# Editing a minibinder against UPF0248 protein H5T46_05130

The target is UPF0248 protein H5T46_05130.

Target sequence: MIKSKNPRDIINEIKWRGLSLEDCEIVYLHRGAPGDRKVVRATEVEKIEGGFMLIGGTMIPFHRILEIRFKGETVFERRRA

Starting binder: NWMLKMTRKKLVIYFLSAIEELGLDIPPDASPKEAARLLLNYTKVFDPDLVFSEEEKERMLERLEEVYEVVKEIRAQ

The predicted pose of the binder on its target:
Amino acid sequence: MIKSKNPRDIINEIKWRGLSLEDCEIVYLHRGAPGDRKVVRATEVEKIEGGFMLIGGTMIPFHRILEIRFKGETVFERRRA
Amino acid sequence: NWMLKMTRKKLVIYFLSAIEELGLDIPPDASPKEAARLLLNYTKVFDPDLVFSEEEKERMLERLEEVYEVVKEIRAQ
């Protein structure tokens, strides 16, 4: 069970515990994609720097993450207002 | 600390997106200082390793007051 609550700590916990990043899906806000969302696997995160992750050459701030799933289970989800 | 290094323009873009797209709710009757604290607290949810000395925190809150004024101007047209 993933214990961390925020996106940066969740990704780092998966790495630290030696769990599979391939089992981790990250859903983030991306204008222009279907539903304004994009899904990547955590293996596509090239690096983490401060409050940002590098995906495909683009720095994406963590606050744009809408959901993280691990082995199909939601471990992070933004609350609706 | 990335917030200390960001320009005003980048902070405006960050928080405009937070308010318009990502559910950050700033009460319309919040004082400028209250709004700045809410902006700062919001970023700490997504980067809990942000560290400010007391002096840096006070300066950042003053910057965030200015950032929020610009965000409000953009949203008001």

Every structure and binding outcome here is computed rather than measured.

1. The first candidate makes F46N in the starting binder, which serves as the template, meaning the best design so far. F46, in helix 2, rests against the target's P7, F62, H63 and R78. F46N on the binder: predicted binding down versus the template. The candidate has no reliable pose. The starting arrangement probably leans on that ring's packing, which a small polar amide cannot supply.

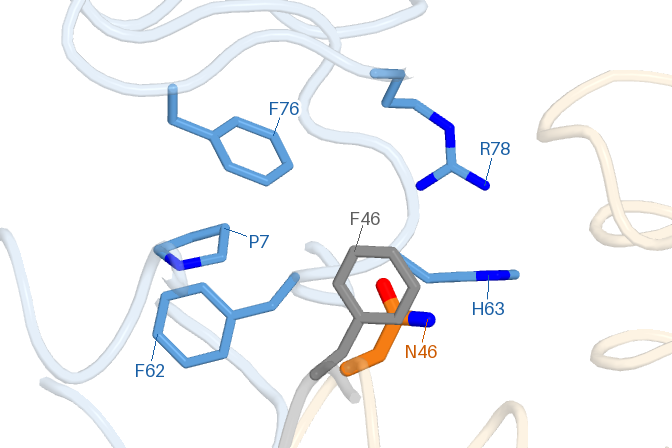
F46N laid onto the earlier pose near target P7, F62, H63 and R78, with the old side chain gray, the new one orange and target residues blue. Here and below, any dashes link polar atoms that lie close in one sampled model; some don't hold up in repeat predictions, and the text doesn't count them.

2. D49F replaces a binder loop aspartate that forms a salt bridge with the target's R8. Against the target, this entry is a predicted regression from the template. No dependable complex emerges. The edit removes a charge pair and puts a large hydrophobic ring beside charged target residues, and either could account for the loss.

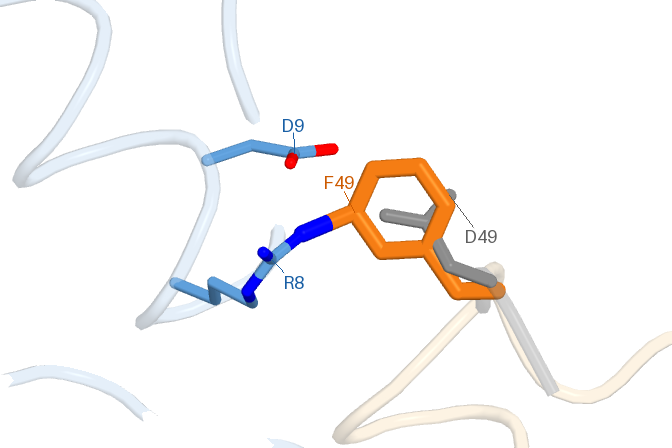
D49F beside target R8 and D9.

3. W2Y changes a loop tryptophan near the binder's N-terminus that lies on the target's G50, G51 and F52. Compared with the template, W2Y produces looser predicted binding. The binder's placement becomes uncertain. Glycines leave backbone exposed for a flat ring to cover, and tyrosine likely covers less of it than the broad indole does.

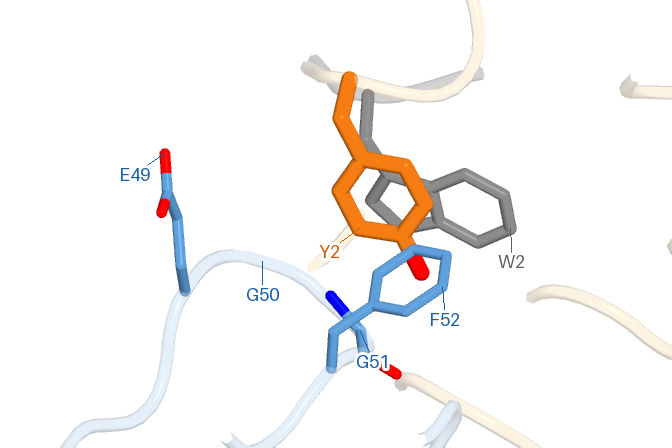
W2Y laid onto the earlier pose, with target G50, G51 and F52.

4. This candidate combines S17D and T43V. The binder's S17, in helix 1, hydrogen bonds to target R64, while T43, in helix 2, has no stable target contact. Our model suggests that the pair enhances recognition of the target, and it becomes the template. D17 forms a salt bridge with R64, hydrogen bonds to target H63 and sits against target P61; V43 still has no steady partner. The pose also shifts. Binder K10 now pairs with target E49 and touches F52, binder W2 trades target F52 for R8, and binder E21 loses its packing against target L29 and R31. A carboxylate suits the neighboring histidine and arginine, so D17 is the likelier contributor, though this candidate cannot separate the two edits.

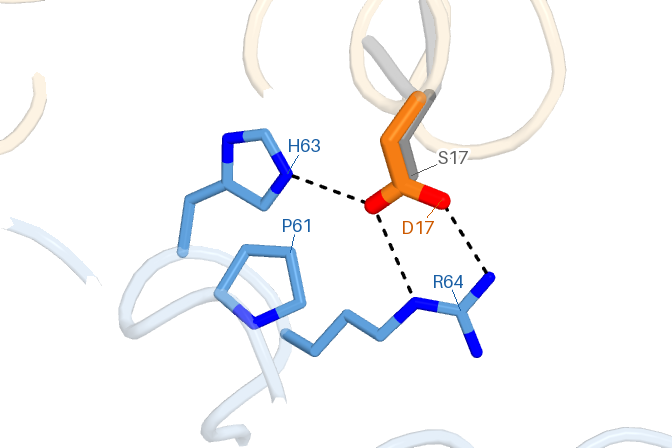
S17D with target P61, H63 and R64, the old binder laid onto the new pose.

5. L22F enlarges a helix 1 leucine that now touches the target's H63 and R64. The L22F variant shows no real predicted gain or loss, so the template keeps leucine. The ring holds both contacts and reaches target L29 and R78, while binder E21 picks up packing with L29 and a salt bridge to R64. There seems to be room for a larger hydrophobe, but the contacts do not explain why it brings no benefit.

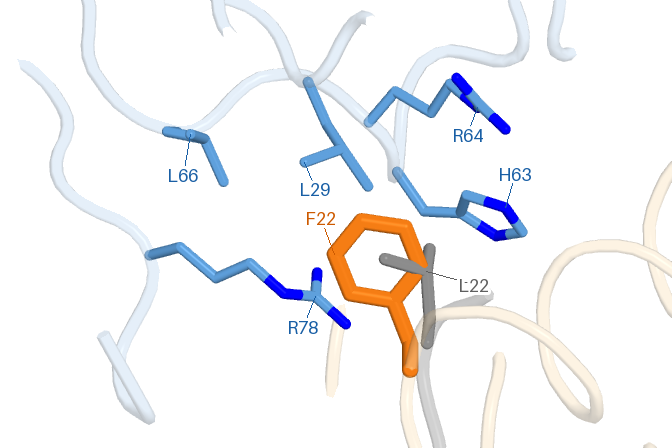
L22F among target L29, H63, R64 and R78.

6. F46N is tried on the present template, where the binder's F46 lies against target P7, F62 and H63. F46N on this binder: predicted binding up versus the template, and the edit is carried forward. N46 gives up that packing and hydrogen bonds to target R78, and binder E21 regains packing with target R31. This is the same edit that lost in candidate 1. Plausibly, with D17 anchoring the shifted pose, the ring is no longer needed and a polar partner for the arginine is worth more. An edit's value can depend on its background.

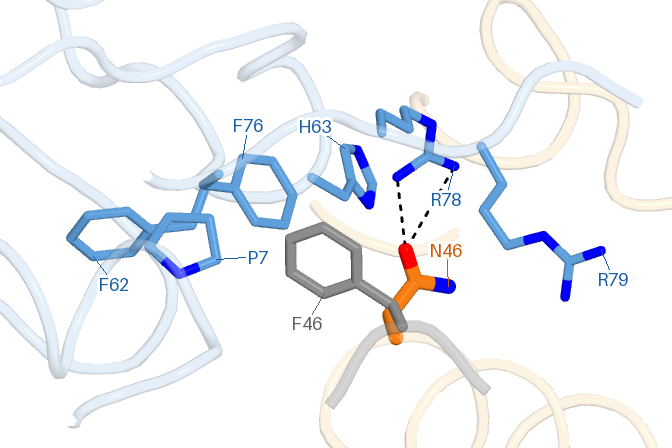
F46N with target P7, F62, H63 and R78.

7. I13E and D47E come together. Binder I13, in helix 1, leans on target F52, and the loop residue D47 hydrogen bonds to target N6. This entry is a modelled step back from the template. E13 only grazes F52, E47 loses the hydrogen bond and just brushes target H63, and the salt bridge from binder K10 to target E49 disappears. A carboxylate is probably a poor partner for the phenyl ring, and the longer acid may overshoot N6, but neither effect is isolated.

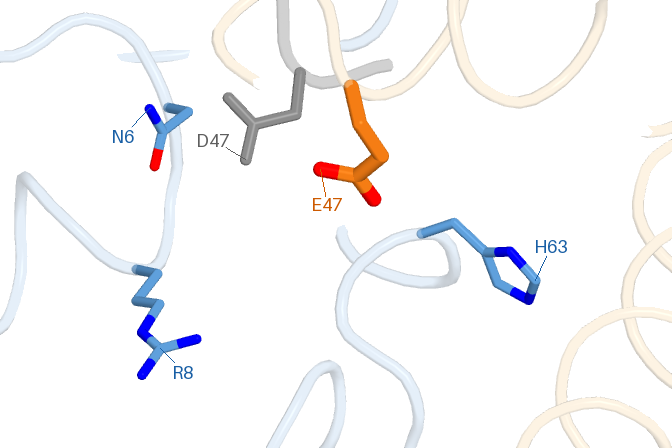
D47E near target N6, R8 and H63.

8. The next pair is Y14S and D49I. Binder Y14, in helix 1, nestles against target F52, P61 and H63 and hydrogen bonds to that histidine. Binder D49 now sits near the like charge of target D9. Compared with the template, the pair produces far looser predicted binding, with no trustworthy pose. Serine cannot fill the space of the tyrosine ring, which is the likely problem, though a hydrophobic isoleucine in a polar spot may add to it.

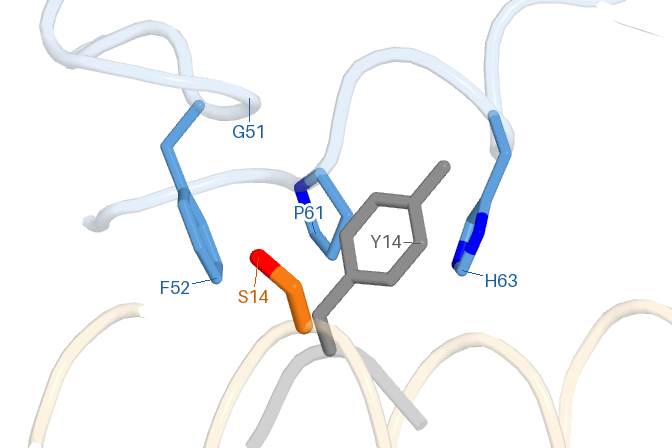
Y14S laid onto the earlier pose, with target F52, P61 and H63.

9. D17E and A18Y alter neighbors in helix 1. Binder D17 engages target P61, H63 and R64, while A18 only skims H63. Our model suggests that the pair severely hinders recognition of the target. The binder cannot be placed with confidence. Glutamate keeps the charge but carries it farther out, and tyrosine adds a lot of bulk, so either might disrupt the close fit around H63.

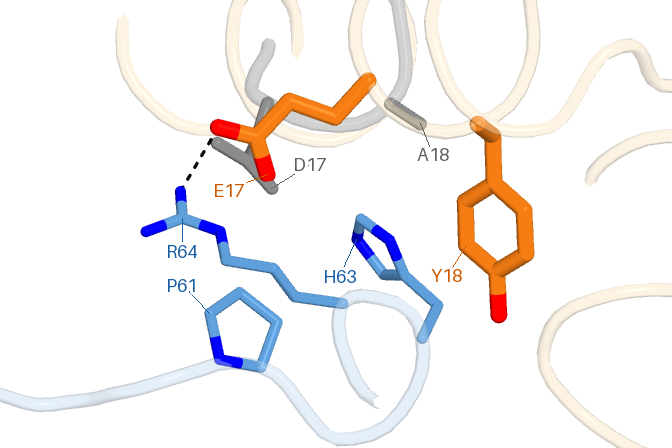
D17E and A18Y beside target P61, H63 and R64.

10. K10E is paired with Y14F. Binder K10, in helix 1, makes a salt bridge to target E49 and lies along F52, while Y14 both packs against and hydrogen bonds to target H63. This variant is a drop, predicted to bind much worse. It has no convincing pose. Reversing the charge likely turns attraction to E49 into repulsion, and phenylalanine lacks tyrosine's hydrogen-bonding hydroxyl. How the cost divides between them is unknown.

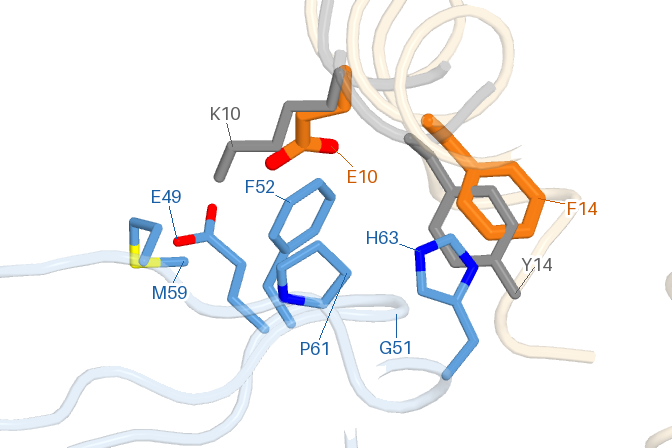
K10E and Y14F laid onto the earlier pose, with target E49, F52, P61 and H63.

11. Y42K replaces a helix 2 tyrosine that presses against target H63 and hydrogen bonds to it. Y42K on the binder: predicted binding sharply down versus the template. No reliable arrangement is found. Lysine removes the ring and its hydroxyl, and it probably also brings an unwelcome positive charge close to the target's R78.

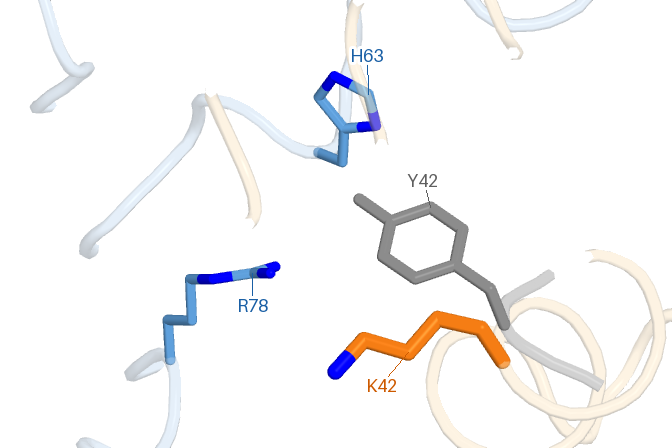
Y42K laid onto the earlier pose, near target H63 and R78.

12. A18Y now appears alone, at the binder alanine that lightly touches target H63. Against the target, this entry is a large predicted regression from the template. The pose is unresolved, but the likely reading is that helix 1 passes too close to the target here to admit a tyrosine. This edit would suffice to explain candidate 9, so the effect of D17E remains open.

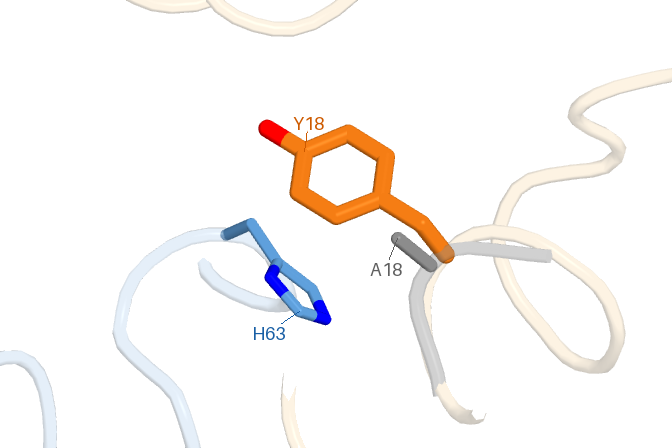
A18Y next to target H63.

13. D17S restores the starting serine in place of the binder aspartate that contacts target P61, H63 and R64. Compared with the template, D17S produces much looser predicted binding. The candidate has no well-defined pose even though V43 is still present. That supports the aspartate as the useful edit in candidate 4, presumably because a neutral hydroxyl cannot replace a carboxylate that engages H63 and R64 at once.

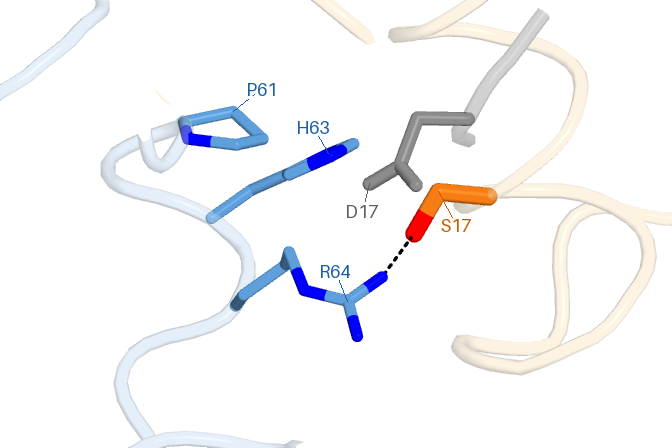
D17S with target P61, H63 and R64.

14. E21R and L22K put two positive side chains into helix 1. Binder E21 lies against target R31 and forms a salt bridge with it, and L22 touches target H63. Our model suggests that these edits greatly hinder recognition of the target, and it offers no dependable pose. With the target's R31, R64 and R78 all nearby, charge repulsion is the natural inference, although neither edit is tested alone.

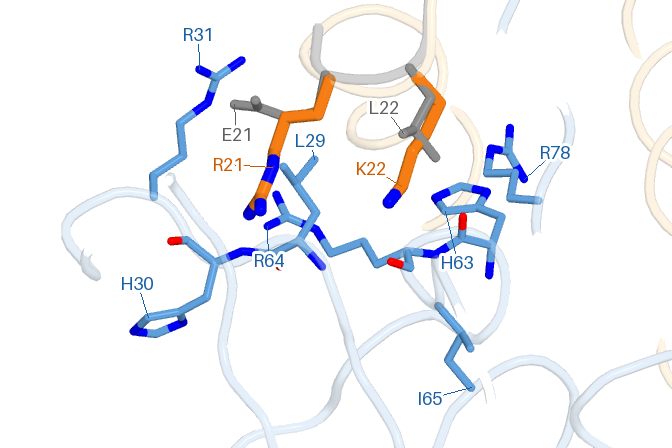
E21R and L22K laid onto the earlier pose, with target R31, H63, R64 and R78.

15. Y42P returns to the binder tyrosine that packs and hydrogen bonds with target H63. The Y42P variant is a drop, expected to bind worse. P42 makes no lasting target contact, though binder E21 gains packing against target R64. Losing the hold on H63 fits both edits at this position, and proline may also strain helix 2. The loss is smaller than with lysine, perhaps because proline adds no charge.

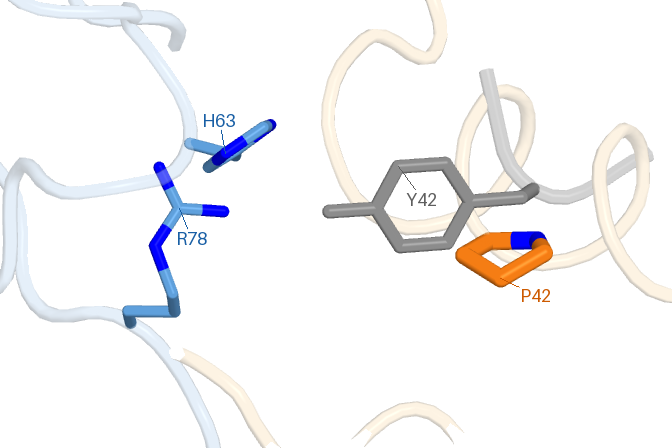
Y42P near target H63 and R78.

16. V45R and E66K change binder residues in helices 2 and 3, neither of which has a steady target contact. V45R with E66K on the binder: predicted binding up versus the template, and both are carried forward. R45 only brushes target R79, K66 has no regular partner on the target, and binder E21 loses its packing with target R31. These contacts do not explain the gain, and neither edit can be given the credit.

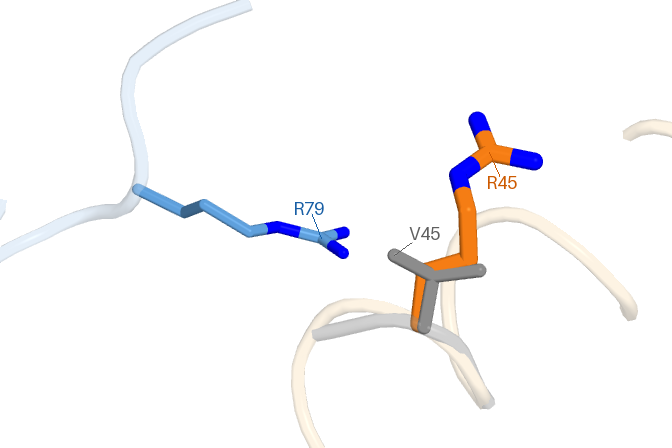
V45R beside target R79.

17. M6K swaps a binder loop methionine that rests on target G50 and F52. This entry is a steep predicted regression from the template. K6 instead hydrogen bonds to the backbone of target E49, and binder E21 gains a backbone hydrogen bond with target R31. Meanwhile binder W2 loses target R8, and binder D47 loses both its bond to target N6 and its closeness to D9. The new polar contacts apparently cannot make up for methionine's hydrophobic cover of G50 and F52.

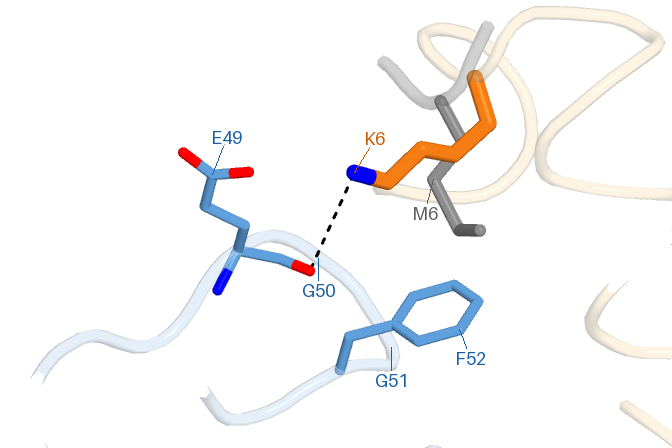
M6K with target E49, G50, G51 and F52.

18. Y14I comes with D47K. Binder Y14 spans target F52, P61 and H63, while binder D47 hydrogen bonds to target N6 and lies near the like-charged D9. Compared with the template, the pair produces far looser modelled binding, and no secure pose. Isoleucine is hydrophobic but has neither a flat ring nor a hydroxyl, and lysine may forfeit the bond to N6. Every candidate that alters Y14 fares badly, though each carries a second edit.

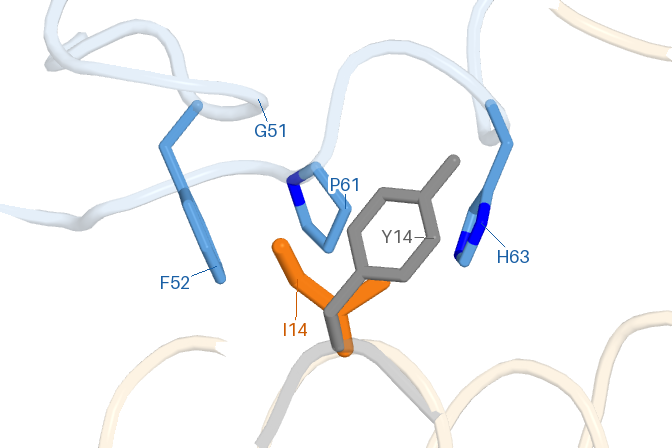
Y14I laid onto the earlier pose, with target F52, P61 and H63.

19. D49S replaces the binder loop aspartate that sits close to the target's negatively charged D9. Our model suggests that D49S enhances recognition of the target, and it joins the template. S49 hydrogen bonds to D9, likely turning a repulsion into an attraction. Phenylalanine and isoleucine also remove the charge, in other backgrounds, but neither offers a small hydrogen bond donor.

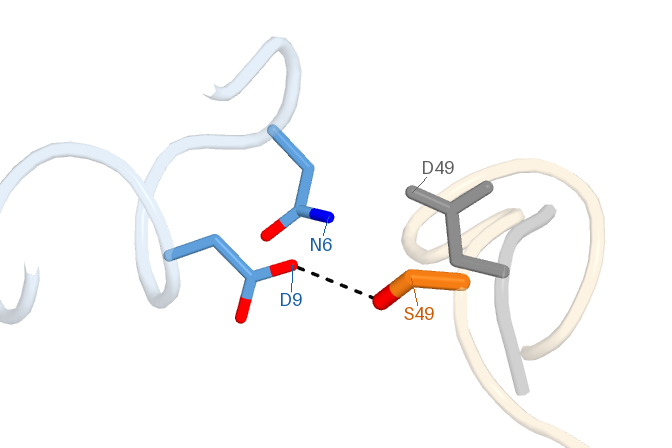
D49S near target N6 and D9.

The best design overall is candidate 19, which carries S17D, T43V, V45R, F46N, D49S and E66K. It is predicted to bind far better than the starting binder, and its interface is modelled with confidence.

Final binder: NWMLKMTRKKLVIYFLDAIEELGLDIPPDASPKEAARLLLNYVKRNDPSLVFSEEEKERMLERLEKVYEVVKEIRAQ

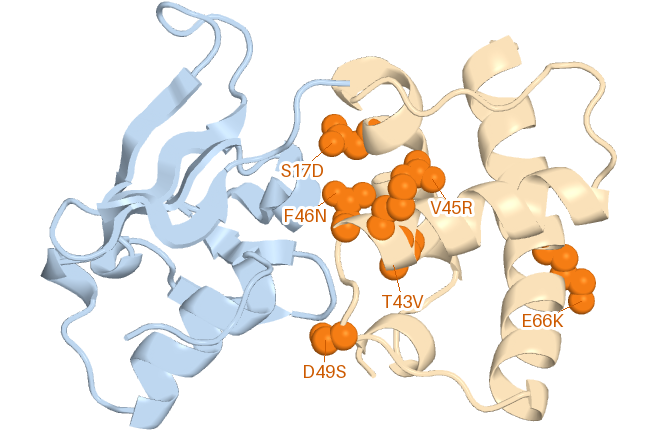
The final complex, with the target pale blue, the binder pale orange and the side chains that differ from the start as orange spheres.

So what does this target want? The predictions favor a binder that surrounds the target's H63, using aspartate at binder position 17, which also pairs with target R64, and tyrosines at 14 and 42, which both pack and hydrogen bond. Single edits support 17 and 42, while the case for 14 rests on paired ones. Close by, position 18 appears to need a small side chain, and 22 takes leucine or phenylalanine about equally well.

Along the target's G50, G51 and F52, the predictions favor hydrophobic cover from binder W2, M6 and I13. Around the edges they favor complementary polar groups: binder K10 with target E49, E21 with target R31, D47 with target N6, S49 with target D9 and, in the pose that comes with D17, N46 with target R78. Binder V43, R45 and K66 are retained without a clear role at the interface.

The predictions argue against bulk at binder position 18, a smaller ring at 2, a large hydrophobe at 49, charged replacements for M6 or I13, and like charges facing the target's D9 or E49. They also disfavor positive side chains at 21, 22 and 42, where the target already presents several arginines.